Side-chain swaps in a nanobody modelled against a glyoxalase-like protein

The target is a glyoxalase-like domain-containing protein from Myxococcota. Its site combines a helical face, a pair of nonpolar strand residues and a proline-rich loop near the C-terminus.

Target sequence: MQHSVELVMMQAREVAPTAAFYVEALGFEHLGGDADGATLQRGSLQLVIQRDPEFTPASGPRVHVPVELPTLESVWEHDRASNPDLPGPQLAAGGIFEYLTRDPAGNVVRLKAPIPTSAPPTPR

Starting nanobody sequence: QVQLQESGGGLVQAGGSLRLSCAASGSISVGRIFGWYRQAPGKQREFVAISLIRLSMYAGSVKGRFTISRDNAKNTVYLQMNSLEPEDTAVYYCNVFENGQLYWGQGTQVTVSA

The two are predicted to dock like this:
Amino acid sequence: MQHSVELVMMQAREVAPTAAFYVEALGFEHLGGDADGATLQRGSLQLVIQRDPEFTPASGPRVHVPVELPTLESVWEHDRASNPDLPGPQLAAGGIFEYLTRDPAGNVVRLKAPIPTSAPPTPR
Amino acid sequence: QVQLQESGGGLVQAGGSLRLSCAASGSISVGRIFGWYRQAPGKQREFVAISLIRLSMYAGSVKGRFTISRDNAKNTVYLQMNSLEPEDTAVYYCNVFENGQLYWGQGTQVTVSA
Repeated sequence: MQHSVELVMMQAREVAPTAAFYVEALGFEHLGGDADGATLQRGSLQLVIQRDPEFTPASGPRVHVPVELPTLESVWEHDRASNPDLPGPQLAAGGIFEYLTRDPAGNVVRLKAPIPTSAPPTPR
Repeated sequence: QVQLQESGGGLVQAGGSLRLSCAASGSISVGRIFGWYRQAPGKQREFVAISLIRLSMYAGSVKGRFTISRDNAKNTVYLQMNSLEPEDTAVYYCNVFENGQLYWGQGTQVTVSA
């Protein structure tokens, strides 16, 4: 059965290292591709990376990726190893942690992870 | 199954400090996510602090005053609360998220007098 898929088109000067970031750090599945393009999927989110040797990334988020908190922590820790002044994750409204990172092509990626919560037990 | 028991609440003057403890049954795994939440009368429960493997995060209203920590040998997570304000008055709950399941303590009362 097929589900509704959100498609995001993105560019990169080098496709392979960009695709590897989404596969290895964020858990995307590599659906296929070559040096000129790749298609990746994670849940209902599909990314199509197209090679553009003159690509210059924009400053705003290109894609929003829902992740679990441990994945968000792992990405943040990796980024801060080479740039310890990076802003950490922020708590947004609705109990969602957010963290802005960049893929190897420089595209801004917003990671979103909910705090695991439920209603507290009812007092007796 | 995990059972949690909070302790360390009480009455304290504004500007004072308290240290809450939350003891968990069984051993604490490295991947457990611990949190502290609070609920004042007539308000919704609100997030206070969360502890991941290496990252601790706080609500803006408590950042810089509260510190979450854990002692894996004692299966215990702590909340050190400094510079307490009357607005911190609430029942404080700890929780743990493990293996897709969320477990709650029964809560401990913190009252901060002016």

Residues are numbered sequentially along each chain, without an antibody numbering scheme. All structures and binding changes are computed predictions, not laboratory measurements.

At the start, the binder's CDR2 lies against the target's helical residues Leu69, Glu73, Trp76 and Glu77 and reaches its Pro89 and Phe97. CDR1 touches target Pro70, while CDR3 and the framework meet the loop around target Pro116. Each variant is compared with the baseline, the best design up to that point.

Methionine in place of binder Phe34, with lysine in place of Arg54, leaves the predicted hold on the target tighter than the baseline's. Position 34, in CDR1, has no steady target contact in either form. In CDR2, Lys54 keeps arginine's backbone hydrogen bond to target Glu73 and its packing and salt bridge with Glu77, and now also packs against Glu73. A slimmer cation may suit this acidic patch, although the swaps are not tested separately. Both are carried forward.

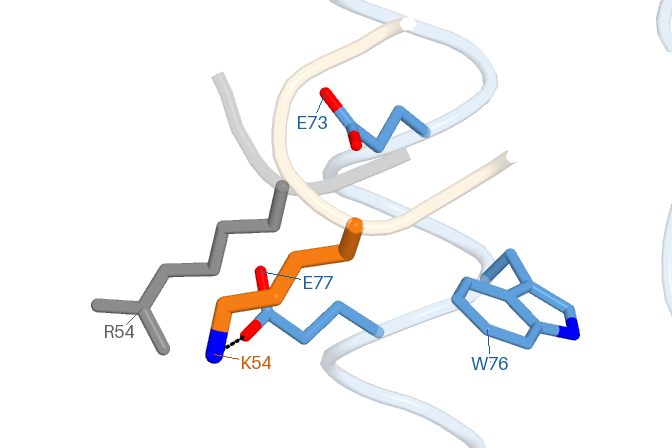
Lysine in place of Arg54 near target Glu73, Trp76 and Glu77, with the old side chain gray, the new one orange and target residues blue. Throughout, dashed lines are the polar contacts of just the one model drawn; the description keeps to bonds found in a majority of the models.

Engineered into the baseline, isoleucines in place of binder Leu52, Phe97 and Leu102 greatly loosen predicted binding. Leu52 in CDR2 had rested on target Leu69 and Glu73, and the two CDR3 residues on the loop around Pro116. The model now finds no reliable binding position. Isoleucine is hydrophobic but branches next to the backbone, which may spoil the fit at any of these sites.

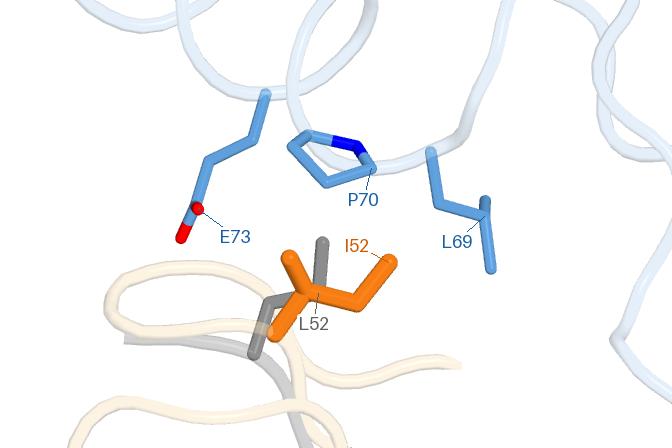
Isoleucine in place of Leu52, overlaid on the earlier pose, near target Leu69, Pro70 and Glu73.

With glutamine in place of binder Leu55, tryptophan in place of Tyr58 and serine in place of Leu102, the variant is predicted to fall far short of the baseline. It has no dependable docked arrangement. Leu55 had packed against target Glu73, Trp76 and Pro89, and Leu102 against the C-terminal loop, whereas Tyr58 only grazed Leu91. Making both leucines polar plausibly sacrifices hydrophobic packing, though the tryptophan may also contribute.

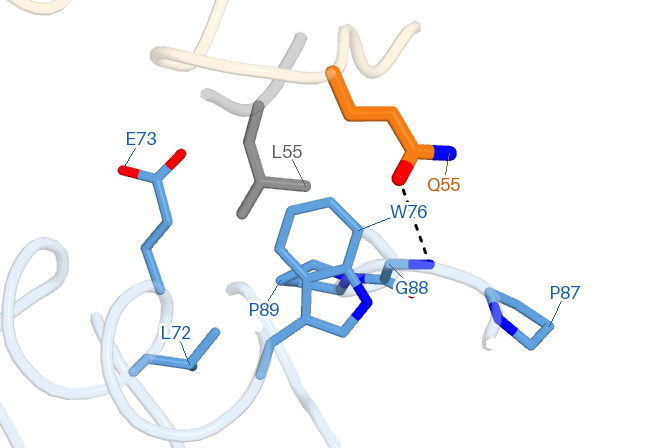
Glutamine in place of Leu55 near target Glu73, Trp76 and Pro89.

Leucine in place of binder Ile53 leaves the modelled hold looser. Both residues hydrogen-bond to target Glu73 through the backbone, and framework Tyr37 even gains a contact with target Ile115. The contacts do not explain the decline, and isoleucine stays.

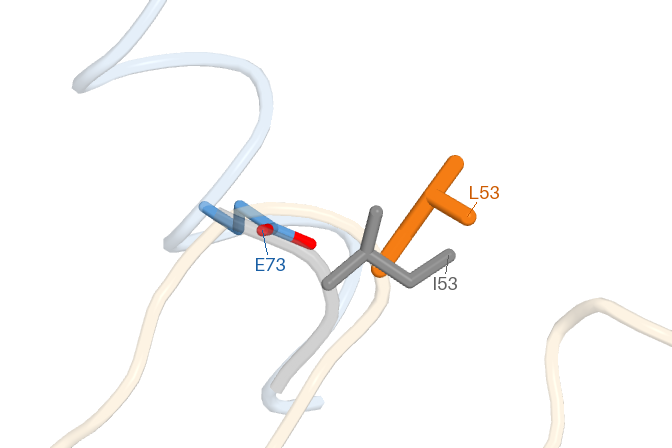
Leucine in place of Ile53 beside target Glu73.

Introduced together, valine in place of binder Ile33 and tyrosine in place of Leu52 sharply weaken predicted binding. Ile33 had touched target Pro70, and Leu52 had packed on Leu69 and Glu73, but the variant cannot be placed with confidence. A bulky phenol ring may crowd the helix, though this pair alone cannot show which swap is responsible.

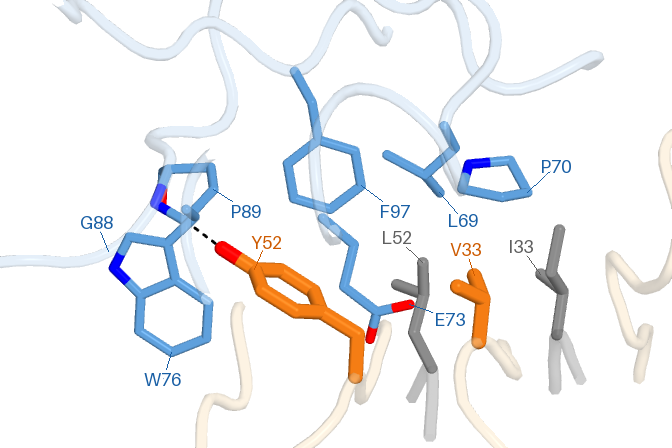
Tyrosine in place of Leu52 and valine in place of Ile33 near target Leu69, Pro70 and Glu73.

Carrying valine in place of Met57, the binder is expected to underperform the baseline by a wide margin. This CDR2 methionine had lain against target Pro89 and Phe97, and no credible pose remains without it. Valine may be too short to reach that nonpolar patch.

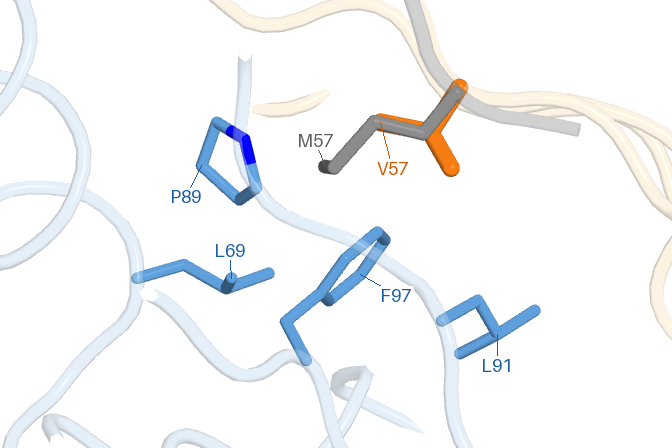
Valine in place of Met57 near target Pro89, Leu91 and Phe97.

Phenylalanine in place of the same Met57 leaves the predicted hold far looser. Again the model settles on no pose. Since both a smaller side chain and a rigid aromatic one fare badly, the patch at target Pro89 and Phe97 appears to need a particular shape as well as hydrophobicity. Methionine remains in the baseline.

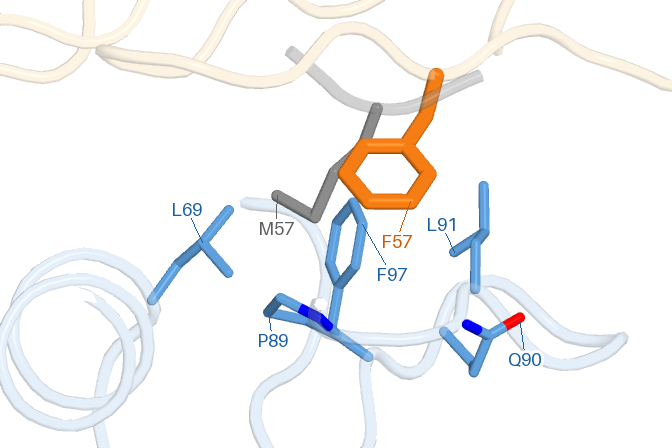
Phenylalanine in place of Met57 near target Pro89, Leu91 and Phe97.

Built into the baseline, valine in place of the binder's own Phe97 tightens predicted binding. Valine keeps this CDR3 position's contact with target Pro116, and binder Ile50 now touches that proline too. Removing the ring may let the target loop settle closer. The swap is retained.

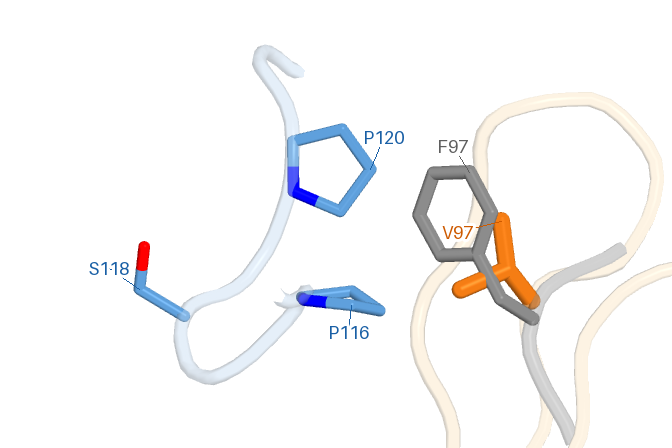
Valine in place of binder Phe97 near target Pro116, Ser118 and Pro120.

With phenylalanine in place of binder Asn95, threonine in place of Val97 and tyrosine in place of Leu102, the variant performs far below the baseline in the prediction. Asn95 had brushed target Pro116, Val97 had packed on it, and Leu102 had met Thr117 and Ser118. No trustworthy pose emerges. Added rings could crowd the loop, and threonine brings a hydroxyl to a nonpolar contact, but these effects cannot be separated.

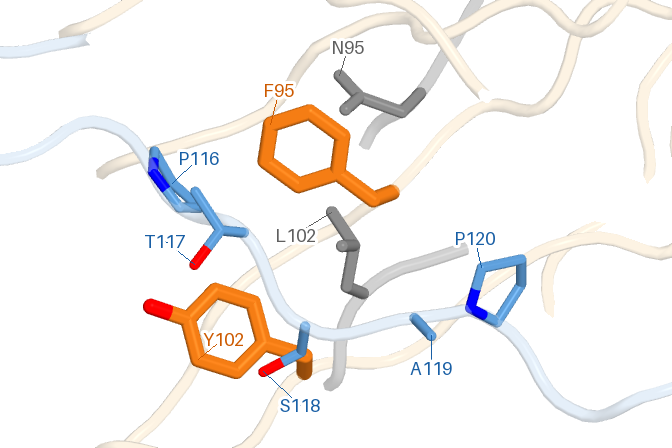
Tyrosine in place of Leu102 and phenylalanine in place of Asn95 along target Pro116 to Pro120.

Phenylalanine in place of binder Leu52, with alanine in place of Leu102, leaves the computed hold much looser. The binder's placement becomes uncertain. One swap adds bulk against target Leu69 and Glu73, and the other removes most of the side chain that met Thr117 and Ser118. Either could upset the packing.

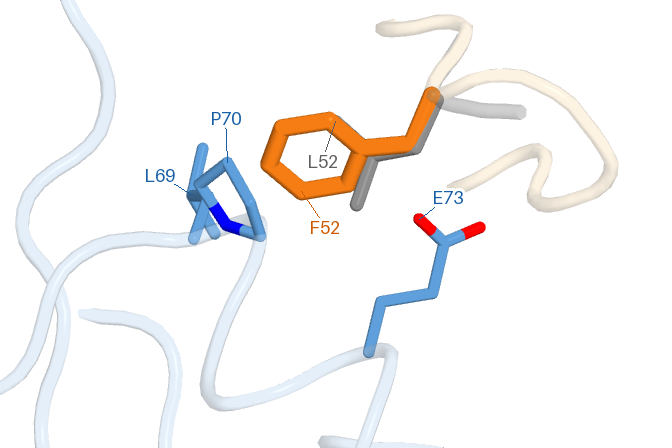
Phenylalanine in place of Leu52, overlaid on the earlier pose, near target Leu69, Pro70 and Glu73.

Engineered into CDR3, arginine in place of Asn95 and tyrosine in place of Leu102 greatly reduce predicted binding. No convincing complex forms. The target stretch they faced, Pro116 to Ser118, offers no acidic partner for arginine and may lack room for larger side chains. Tyr102 is shared with an earlier setback but is never tested alone.

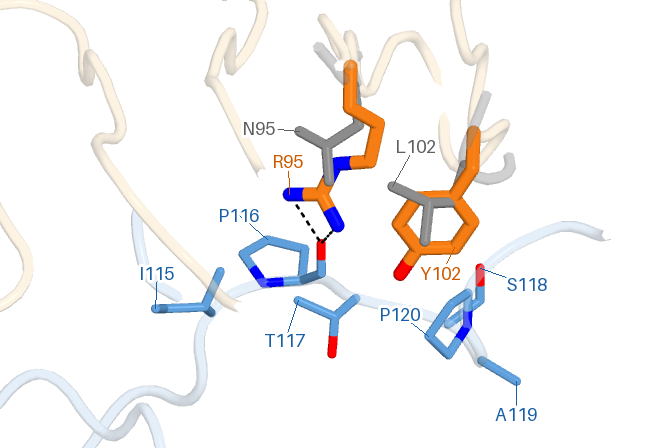
Tyrosine in place of Leu102 and arginine in place of Asn95 along target Ile115 to Pro120.

With serine in place of Ile28, the binder is predicted to perform much like the baseline. Neither side chain at this CDR1 position has lasting contact with the target, which fits the indifference to polarity. Isoleucine is kept.

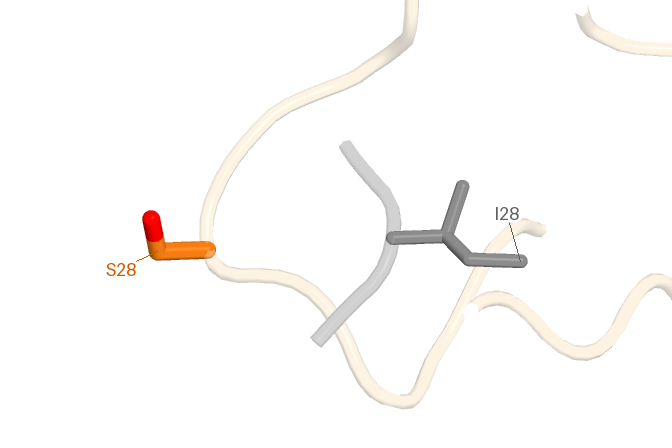
Serine in place of Ile28, with the old binder overlaid on the new pose and no target residue close enough to draw.

Glycine in place of binder Ser29, isoleucine in place of Gly31 and leucine in place of Met57 leave the predicted hold tighter. The CDR1 positions make no steady target contact before or after. Leu57 preserves the packing on target Pro89 and Phe97, while binder Ile50 loses its contact with the latter. Leucine, longer than valine and smaller than phenylalanine, seems to fit the patch, but the contacts do not reveal which swap brings the gain. All three enter the baseline.

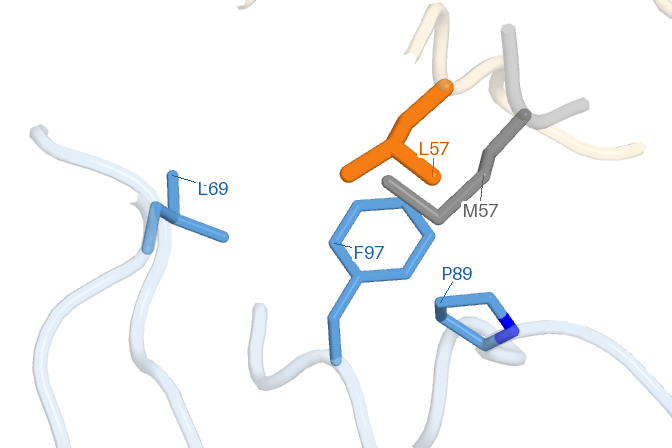
Leucine in place of Met57 near target Leu69, Pro89 and Phe97.

Added to this baseline, glycine in place of Leu55, aspartate in place of Tyr58 and phenylalanine in place of Leu102 severely loosen predicted binding. The model cannot dock the variant reliably. Glycine removes the side chain that met target Trp76 and Pro89, aspartate puts a charge near the target's nonpolar Leu91 and Phe97, and phenylalanine adds bulk beside Pro116 to Ser118. Each is a plausible cause.

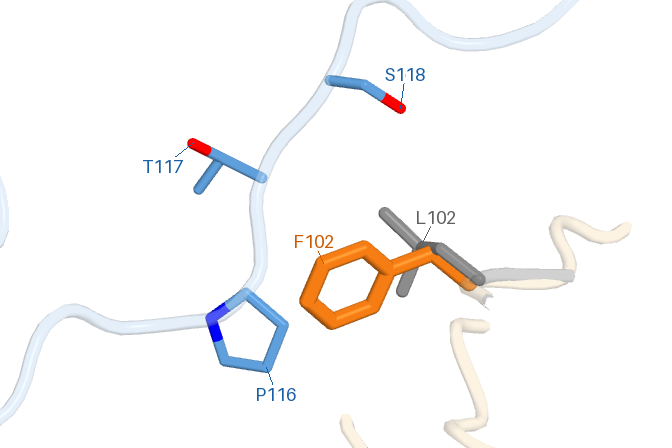
Phenylalanine in place of Leu102, overlaid on the earlier pose, near target Pro116, Thr117 and Ser118.

With only valine in place of Ile33, the binder is predicted to outperform the baseline. Val33 still packs on target Pro70. Elsewhere, binder Asn95 gains a hydrogen bond to the backbone of target Pro116, and framework Trp104 gains packing on Thr117 and Ser118, suggesting that the smaller residue permits closer seating. The result also points to Tyr52 as the likelier problem in the earlier pairing, although the baseline has since changed. Val33 is adopted.

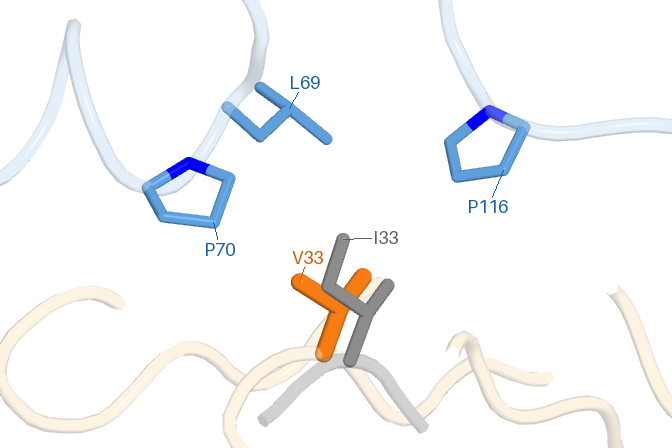
Valine in place of Ile33 near target Leu69, Pro70 and Pro116.

Histidine in place of binder Arg32, arginine in place of Ser56 and histidine in place of Leu102 leave the modelled hold looser. In CDR1, His32 trades arginine's salt bridge with target Glu73 for a hydrogen bond to it and packing on Pro70. Position 56 stays clear of the target, and His102 keeps leucine's loop contacts. Binder Phe47, Ile50 and Lys54 lose packing on target Leu91, Ile115 and Glu73, respectively. This dispersed loss may explain the decline, which cannot be assigned to one swap.

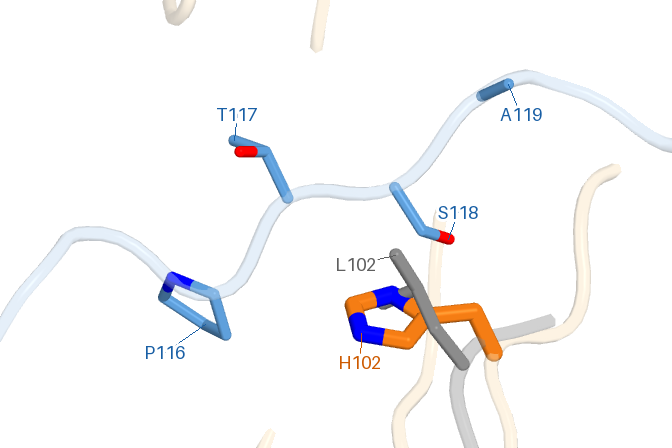
Histidine in place of Leu102 beside target Pro116 to Ala119.

Engineered into the baseline, lysine in place of Arg32 roughly preserves predicted binding. Lysine gives up the salt bridge with target Glu73 and leans on Pro70 instead, so the bridge appears replaceable. Arginine is retained.

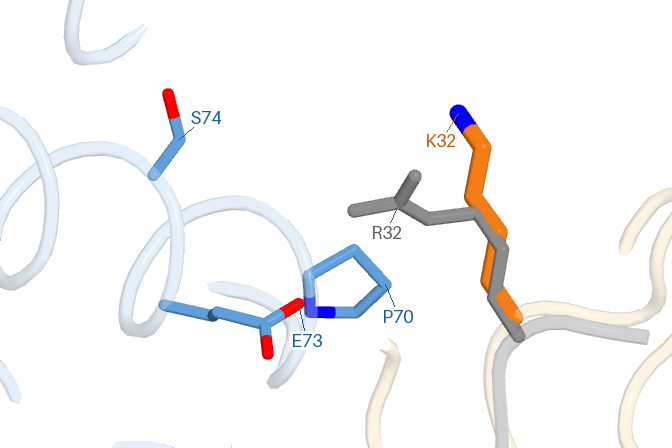
Lysine in place of Arg32 near target Pro70, Glu73 and Ser74.

The best design overall carries Gly29, Ile31, Val33, Met34, Lys54, Leu57 and Val97. It is predicted to bind far better than the starting nanobody, with a confidently modelled interface.

Final nanobody sequence: QVQLQESGGGLVQAGGSLRLSCAASGSIGVIRVMGWYRQAPGKQREFVAISLIKLSLYAGSVKGRFTISRDNAKNTVYLQMNSLEPEDTAVYYCNVVENGQLYWGQGTQVTVSA

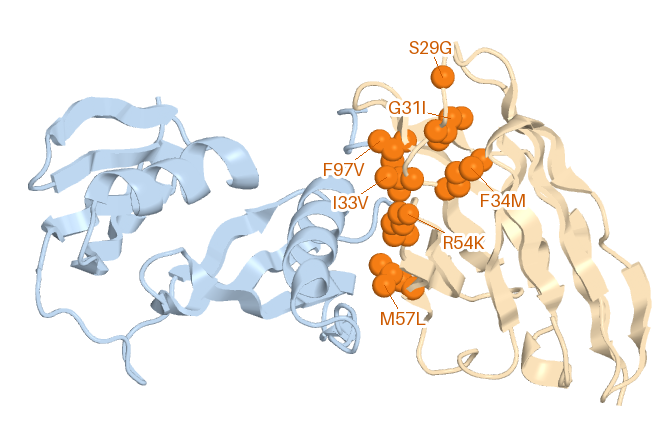
The whole final complex, with the target pale blue, the binder pale orange and side chains that differ from the start as orange spheres.

Against this target, the predictions favor closely fitted aliphatic side chains around a polar anchor. The backbone of binder residues 53 to 55 hydrogen-bonds to target Glu73, with isoleucine preferred to leucine at 53 and basic residues at 32 and 54 facing the acidic helix. Binder Leu52 covers target Leu69, Leu55 meets Trp76 and Pro89, and leucine or methionine at 57 suits the target's Pro89 and Phe97. Small valines are favored at binder positions 33 and 97, against target Pro70 and Pro116. Binder Tyr37, Asn95, Leu102 and Trp104 hold the target's C-terminal loop, while Phe47 and Ile50 cover Ile115 and nearby nonpolar residues.

The predictions argue most directly against valine or phenylalanine at binder position 57. They also disfavor replacing the leucines at 52, 55 and 102 or enlarging Asn95, although that evidence comes entirely from combined swaps.